# An antibody Fv against a Planctomycetota glycosyltransferase

Our target was a glycosyltransferase from Planctomycetota, possibly just one domain of it: MNTSVSKISVIIPVYNEKNTVMDLIKRVCLVDLPINKEIIVVDDGSTDGTRELILEIIKHQTDQNNLIKFF

We started from this Fv, with each chain numbered sequentially: VH: EVKLEESGGGLVQPGGSMKLSCAASGFDFEITDMDWVRQSPEKGLEWVAEILSKFFNYATNYAESVKGRFTISRDDSRSVVYLQMNNLKPEDTGIYYCTGRLSDYWGQGTTLTVSS VL: DIVLTQSPASLAVSLGQRATISCRASESVLKGNVNFLNWFQQKAGQPPKFLIYAADFLKSGVPARFSGSGSGTDFSLIIHPVEEDDTAVYFCQQDNKIPHTFGGGTKLEIK

The predicted pose of the binder on its target:
């Protein structure tokens, strides 16, 4: 049976996770899949600098197989 | 209250050296990428250098016009950013601002004048 | 280097009206789904002040009459309604790629 899937979306909800969000994203990027994945980070109204840190992570990303998007 | 206070500017001859400091408070400095930006009438606002936070291994980048002459550094325990400037040229003259991406403000600036 | 072209170079707007300032980038400032385009205000004799980051996110403490829009290469700063305190020079800046670059500025006057 052949199933064609071109991309997997990983949804990461966050709230006030400035100290942990980098490690979480790194761990998701390290999961080895045979297809590309996109990482969708959804900020649920953080007030501690989490949103700004996520934007900086997106700015510095270099891995085309793990594109990070922010909502 | 966010505060950024630059210091160390002054008058220096071409070829001289100067070290700028930026004391930061009121935000989480250790997770903040920091920049130096200068302003002059001739060139307007010009990005000079960045030093990234610990999350990005303190990586540094420089404008081409200052590469090899300027060194940016930071001390997270003291919440201070430094800019060591060597072999200064008249075109380095301007107001030098320290800024952070999580801060709401730039500092007040410190003026560097490179003149004979 | 990404060149940012602002227009107009200056404008005069009546109190209570709408000011629109344009910034065009020579190449895209989009990475992921985030546009790395910031807006700053500089009043005479003062350092620049952050207004908007990532094209349309308002910095804390900035009045809601400021807004940003655009994507990719074409961006706008909108001030509505314009107040007397808004007299300043406005700059766009991209921090998508090294070197980070600034627009030439737009001078806003209230008439």

Every structure and binding change you will meet here was predicted by a computational model, and none was measured.

## The VH loops and their VL neighbours

The first trial made two edits, VH T32H and VH D104S, where neither old residue had a steady contact. Predicted binding was enhanced, and this became the running best.

VH His32 packed against the target's Glu52, Leu53 and Glu56, hydrogen-bonding to Glu56, while VH Arg101 moved its salt bridge from Glu56 to Glu52. VH Ser104 made no steady contact, so the histidine was the likelier contributor, though it was never tried alone.

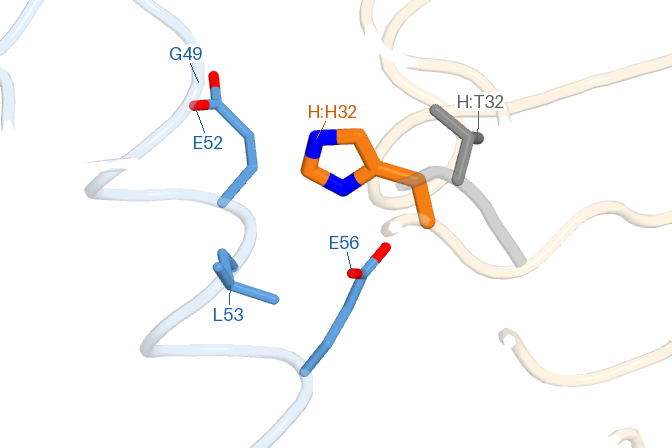
VH T32H near target Glu52, Leu53 and Glu56, with the old side chain gray, the new one orange and the target's residues blue. In every panel, a dashed line is a polar contact in that particular model; the text follows the consensus of the predictions, so the two can differ.

Trial 2 combined VH F56Q and R101K with VL G32D and N33W. VH Phe56 had rested on the target's Met22, Ile57 and His60, and VH Arg101 on Glu52. VL Gly32 had grazed Gln61 and Ile68, while VL Asn33 met Lys69, Phe71 and the Phe70 backbone. (Residues without VH or VL are always the target's.)

With these edits, predicted binding was greatly weakened. No reliable pose emerged, so blaming the loss of a ring from a hydrophobic patch was only a guess.

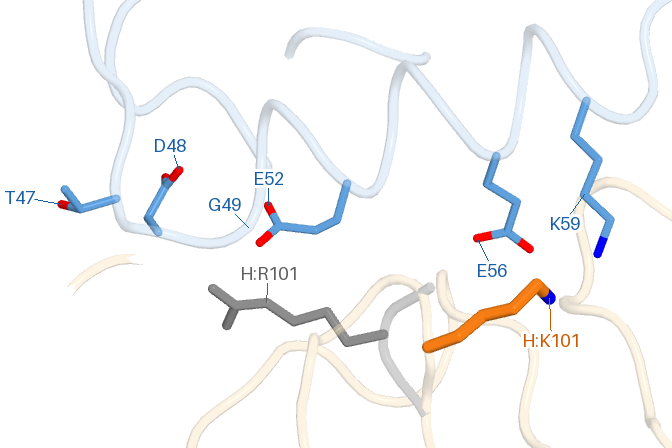
VH R101K near target Glu52 and Glu56.

Next came VH D28S and F55L, replacing a salt bridge to Lys18 and a ring on Met22. In the model, the change seemed to hurt.

VH Ser28 only brushed Lys18 and Asp48, VH Leu55 moved to Leu53, and VH His32 lost Leu53 and Glu56. Giving up the charge pair and the Met22 contact may both have mattered.

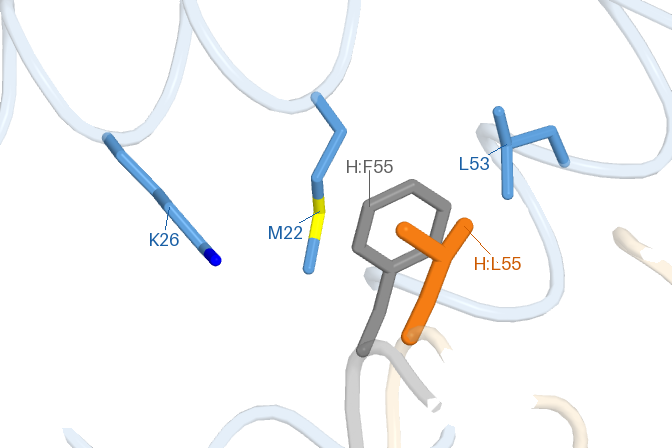
VH F55L near target Met22, Lys26 and Leu53.

Trial 4 brought VH F55R, F56I and L102A, plus VL F36Y. The two VH phenylalanines had shared Met22. VH Leu102 had touched Glu52 and Leu55, its backbone bonding to Glu56, and VL Phe36 had covered Leu55, Ile58 and Lys59.

Under these edits, computed binding was far worse, and the model could not place the binder with confidence. Disturbing four hydrophobic contacts at once was probably too much.

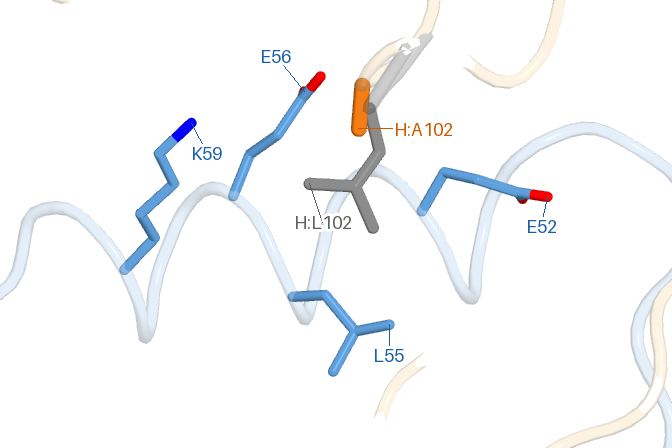
VH L102A, overlaid on the earlier pose, near target Glu52, Leu55 and Glu56.

Trial 5 made VH D33I, F55T and R101Y, with VL Y53W. VH Asp33 had hydrogen-bonded to His60 beside the like-charged Glu56, VH Phe55 touched Met22, and VH Arg101 paired with Glu52. VL Tyr53 had bonded to Arg51 and leaned on Leu55. The predicted verdict was worsened binding.

VH Ile33 packed on Glu56 and His60, VH Thr55 on Met22 and Lys26, and VH Tyr101 on Glu52. VL Trp53 kept only its packing on Arg51. The lost hydrogen bonds to His60 and Arg51 were plausible costs.

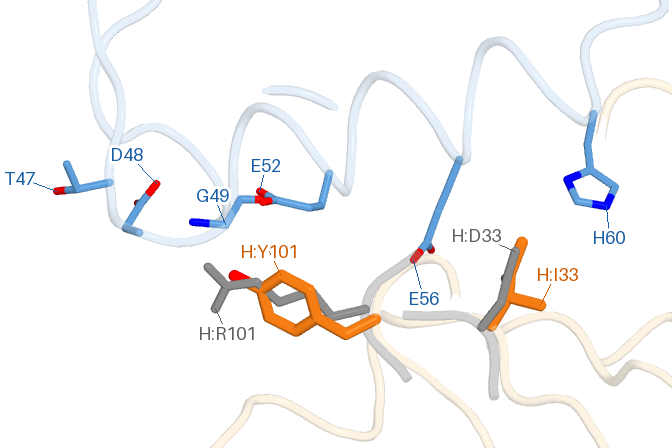
VH R101Y and D33I near target Glu52, Glu56 and His60.

We then evaluated VH F56Y and VL F36Y, adding a hydroxyl to each of the rings that touched Ile57 and Ile58, respectively. This binder was predicted to bind more weakly than the running best.

VH Tyr56 retained only His60. VL Tyr36 bonded to the backbone of Leu55 and Lys59 but lost Ile58. New hydrogen bonds apparently did not repay the lost hydrophobic packing.

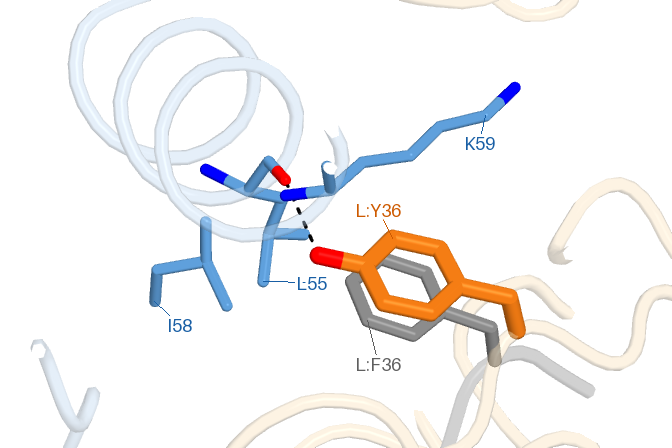
VL F36Y near target Leu55, Ile58 and Lys59.

## Around the target's Glu52 and Leu55

Trial 7 paired VH R101L, removing the Glu52 salt bridge, with VL G32A, at the glycine skimming Gln61 and Ile68. Predicted binding was preserved, and the running best stayed.

VH Leu101 hardly reached Glu56, while VL Ala32 packed on Lys69. Either the salt bridge was worth little, as exposed ones often are, or the new packing offset it.

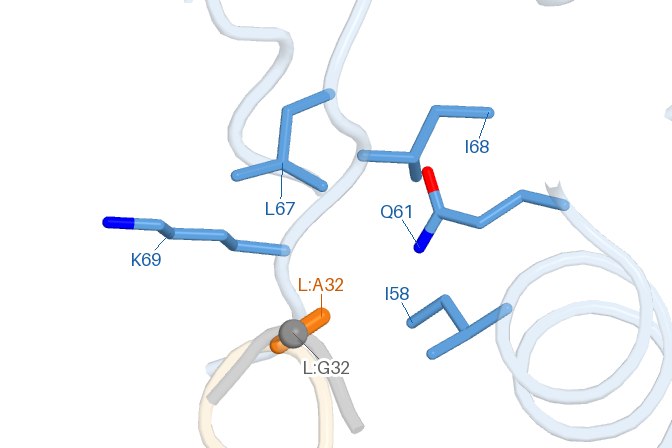
VL G32A near target Gln61, Ile68 and Lys69.

Trial 8 introduced VH D33E and L52V with VL Y53W and D95T. Both old VH residues had contacted His60, VL Tyr53 had held Arg51 and Leu55, and VL Asp95 had formed a salt bridge with Lys59. Modelled binding was sharply weakened.

Without a trustworthy pose, the contacts offered no explanation, although VL Y53W had now appeared in two losing designs.

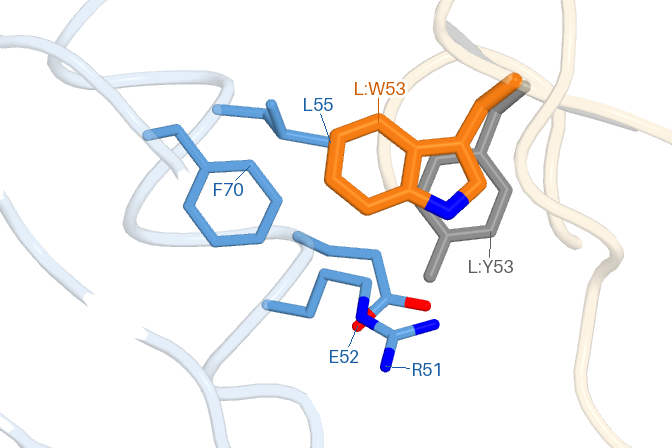
VL Y53W, overlaid on the earlier pose, near target Arg51 and Leu55.

Then came VH R101T and L102D, at the arginine paired with Glu52 and the leucine on Glu52 and Leu55. The change seemed to do almost nothing to predicted binding, and was not kept.

VH Thr101 hydrogen-bonded to Glu56, as VH His32 let go of it, and VH Asp102 packed on Glu52. The contacts did not explain why an acid was tolerated beside a glutamate.

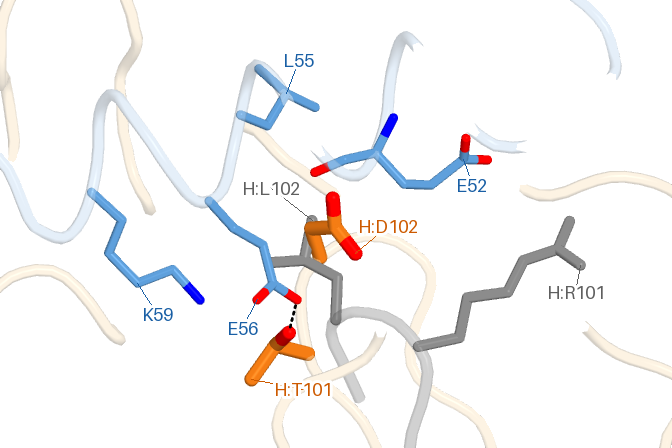
VH R101T and L102D near target Glu52, Leu55 and Glu56, with the old binder overlaid on the new pose.

Trial 10 tried VH R101F, again at the Glu52 salt bridge, and VL N33L, at the asparagine bonded to the Phe70 backbone. Computed binding was essentially unaffected, so we left both behind.

VH Phe101 packed on Gly49 and Glu52, and VL Leu33 on Lys69 and Phe71. VL Gly32 now bonded to the Phe70 backbone, perhaps standing in for the asparagine.

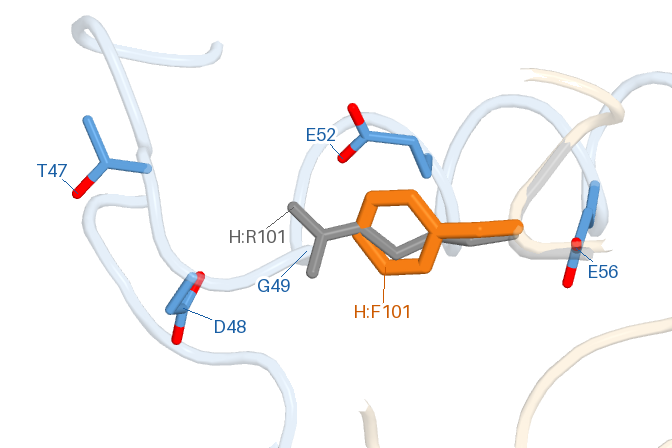
VH R101F near target Gly49 and Glu52.

## Around the target's Lys59 and His60

In trial 11, VH L52F replaced the leucine on His60, and VL D95R the aspartate paired with Lys59. By the model's verdict, binding worsened.

VH Phe52 still touched His60, but VL Arg95 put a positive charge beside Lys59. Repulsion was a likely cost, even though VH Glu50 picked up a salt bridge to that lysine.

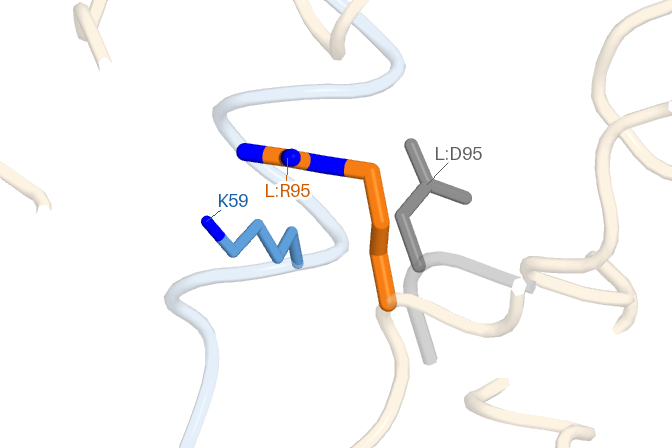
VL D95R near target Lys59.

We next evaluated VH L102M, at the leucine on Glu52 and Leu55, with VL K31R, at a lysine bonded to the Lys59 backbone. This binder was expected to bind more weakly than the running best.

VL Arg31 kept the old contacts. VH Met102 packed on Leu55 and Glu56 but lost Glu52 and its backbone bond, and VH His32 lost Glu52 and Leu53. The VH loops may have been seated less well.

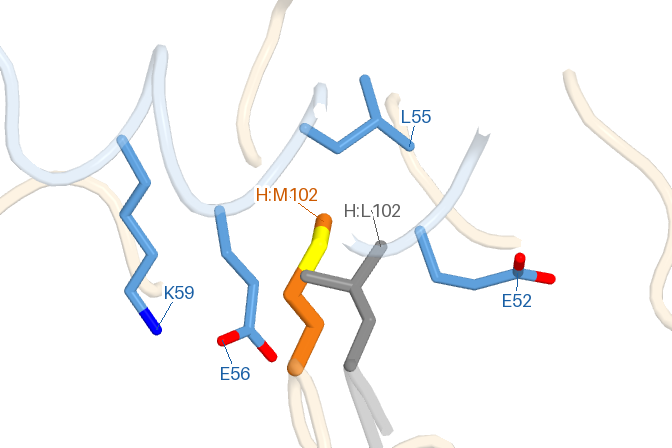
VH L102M near target Glu52, Leu55 and Glu56.

Trial 13 made VH F55Y and F56E. Both rings had touched Met22, and the second also Ile57 and His60. Predicted binding was greatly diminished, leaving no dependable pose.

I would suspect the glutamate, which put a charge on a hydrophobic patch near the target's own Glu56.

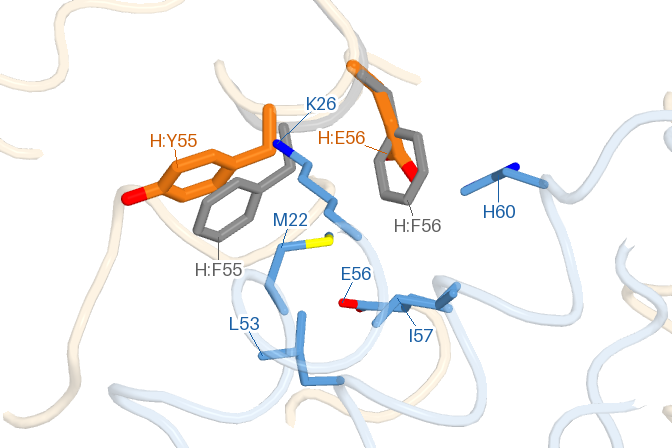
VH F56E and F55Y, overlaid on the earlier pose, near target Met22, Glu56, Ile57 and His60.

Trial 14 combined VH D33E and F55Y with VL N33G and D95V. The old residues had contacted His60, Met22, the Phe70 backbone and Lys59, respectively. Predicted binding was left essentially unchanged, and the running best stood.

VH Tyr55 packed on Met22 and Leu53, strengthening the suspicion against VH F56E in trial 13. VL Gly33 and Val95 made only faint contact, but VH Glu33 and Glu50 both paired with Lys59, apparently taking over from VL Asp95.

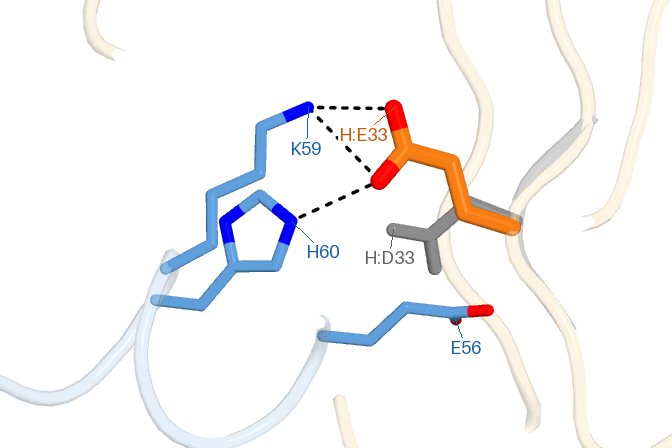
VH D33E near target Glu56, Lys59 and His60.

Trial 15 brought VH I31L and L52P with VL D95V and H100Y. VH Ile31 had grazed Lys18, Leu53 and Glu56, and VH Leu52 rested on His60. VL Asp95 had paired with Lys59, which VL His100 only brushed. These edits seemed to help predicted binding, and all four were carried forward.

VH Leu31 packed on Leu53, VH Pro52 on His60 and VL Val95 on Lys59, while VL Tyr100 made only light contact. VH Asp33 and Glu50 both gained salt bridges to Lys59. Better packing with the lysine's charge still satisfied may explain the gain, but no edit could claim it alone.

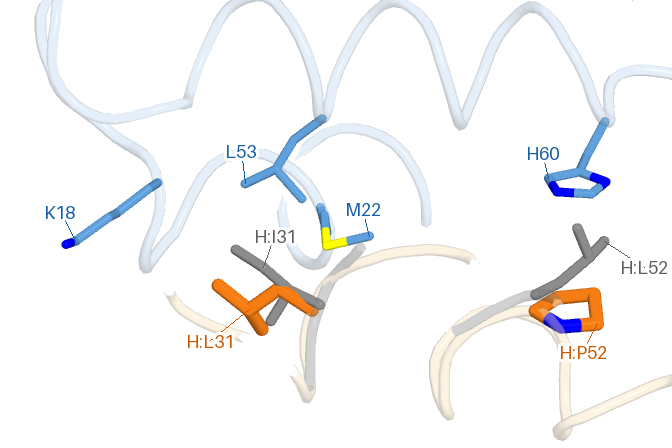
VH I31L and L52P near target Lys18, Leu53 and His60.

## CDR-H3 and its surroundings

Trial 16 made VH L102F, where the leucine now lay on Leu55 and Glu56, and VL F57S, where the ring lay on Arg51. Computed binding was better, giving a new running best.

VH Phe102 added Glu52 to those contacts and kept the backbone bond to Glu56, while VL Ser57 scarcely reached Arg51. The larger ring plausibly covered more of the helix, though the edits were not separated.

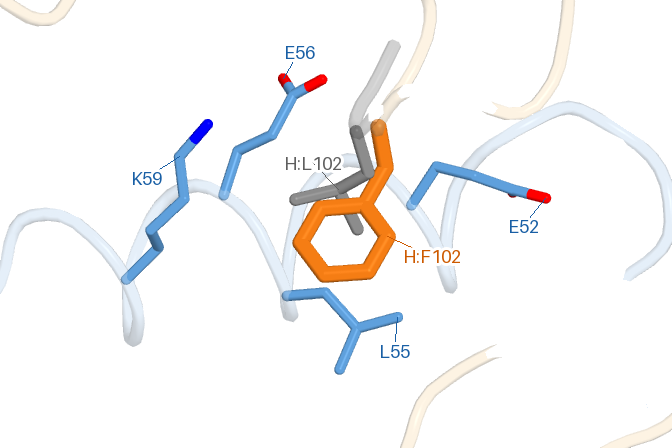
VH L102F near target Glu52, Leu55 and Glu56.

Trial 17 made VH P52A, at the proline on His60, and VH F102D, at the ring across Glu52, Leu55 and Glu56. The predicted verdict was far worse binding.

VH Ala52 almost lost His60, and VH Asp102 kept only the backbone bond. Lost packing at both sites was the likely cause. Aspartate had been tolerated in trial 9, so its charge alone was not a sufficient explanation.

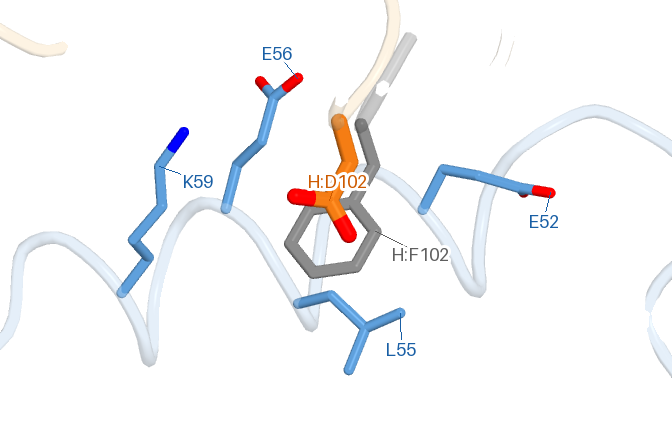
VH F102D near target Glu52, Leu55 and Glu56.

## What this target wants

The best design came from trial 16, carrying VH I31L, T32H, L52P, L102F and D104S, with VL F57S, D95V and H100Y. It was predicted to bind far better than the start, with moderate confidence in its interface: VH: EVKLEESGGGLVQPGGSMKLSCAASGFDFELHDMDWVRQSPEKGLEWVAEIPSKFFNYATNYAESVKGRFTISRDDSRSVVYLQMNNLKPEDTGIYYCTGRFSSYWGQGTTLTVSS VL: DIVLTQSPASLAVSLGQRATISCRASESVLKGNVNFLNWFQQKAGQPPKFLIYAADSLKSGVPARFSGSGSGTDFSLIIHPVEEDDTAVYFCQQVNKIPYTFGGGTKLEIK

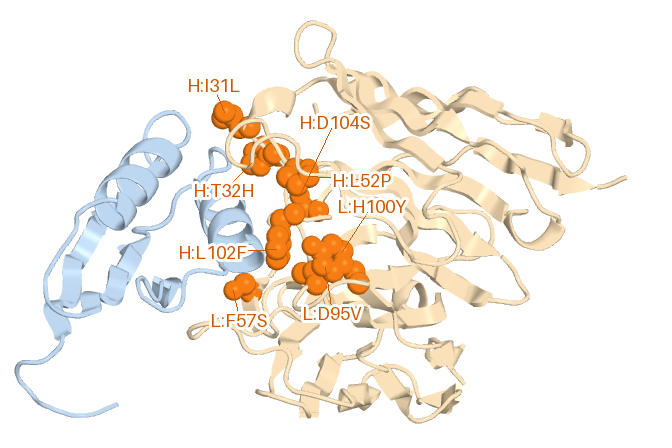
The whole final complex, with the target pale blue, the binder pale orange and side chains that differ from the start as orange spheres.

The predictions favored hydrophobic cover along the target's helices: VH Phe55 and Phe56 around Met22 and Ile57, VH Leu31 on Leu53, VH Pro52 on His60, and VH Phe102 and VL Phe36 around Leu55. They also favored well-placed polar partners: VH His32 for Glu56, VH Asp28 for Lys18, VL Tyr53 for Arg51, and VH Asp33 and Glu50 for Lys59, with VL Val95 packed alongside. VH 101 and VL 33 were more forgiving.

They disfavored replacing VH Phe56, adding a hydroxyl at VL 36, enlarging VL 53 to tryptophan, placing a positive charge at VL 95, and shrinking VH 52 and 102 together. Since every trial combined edits, treat each of these preferences as an inference.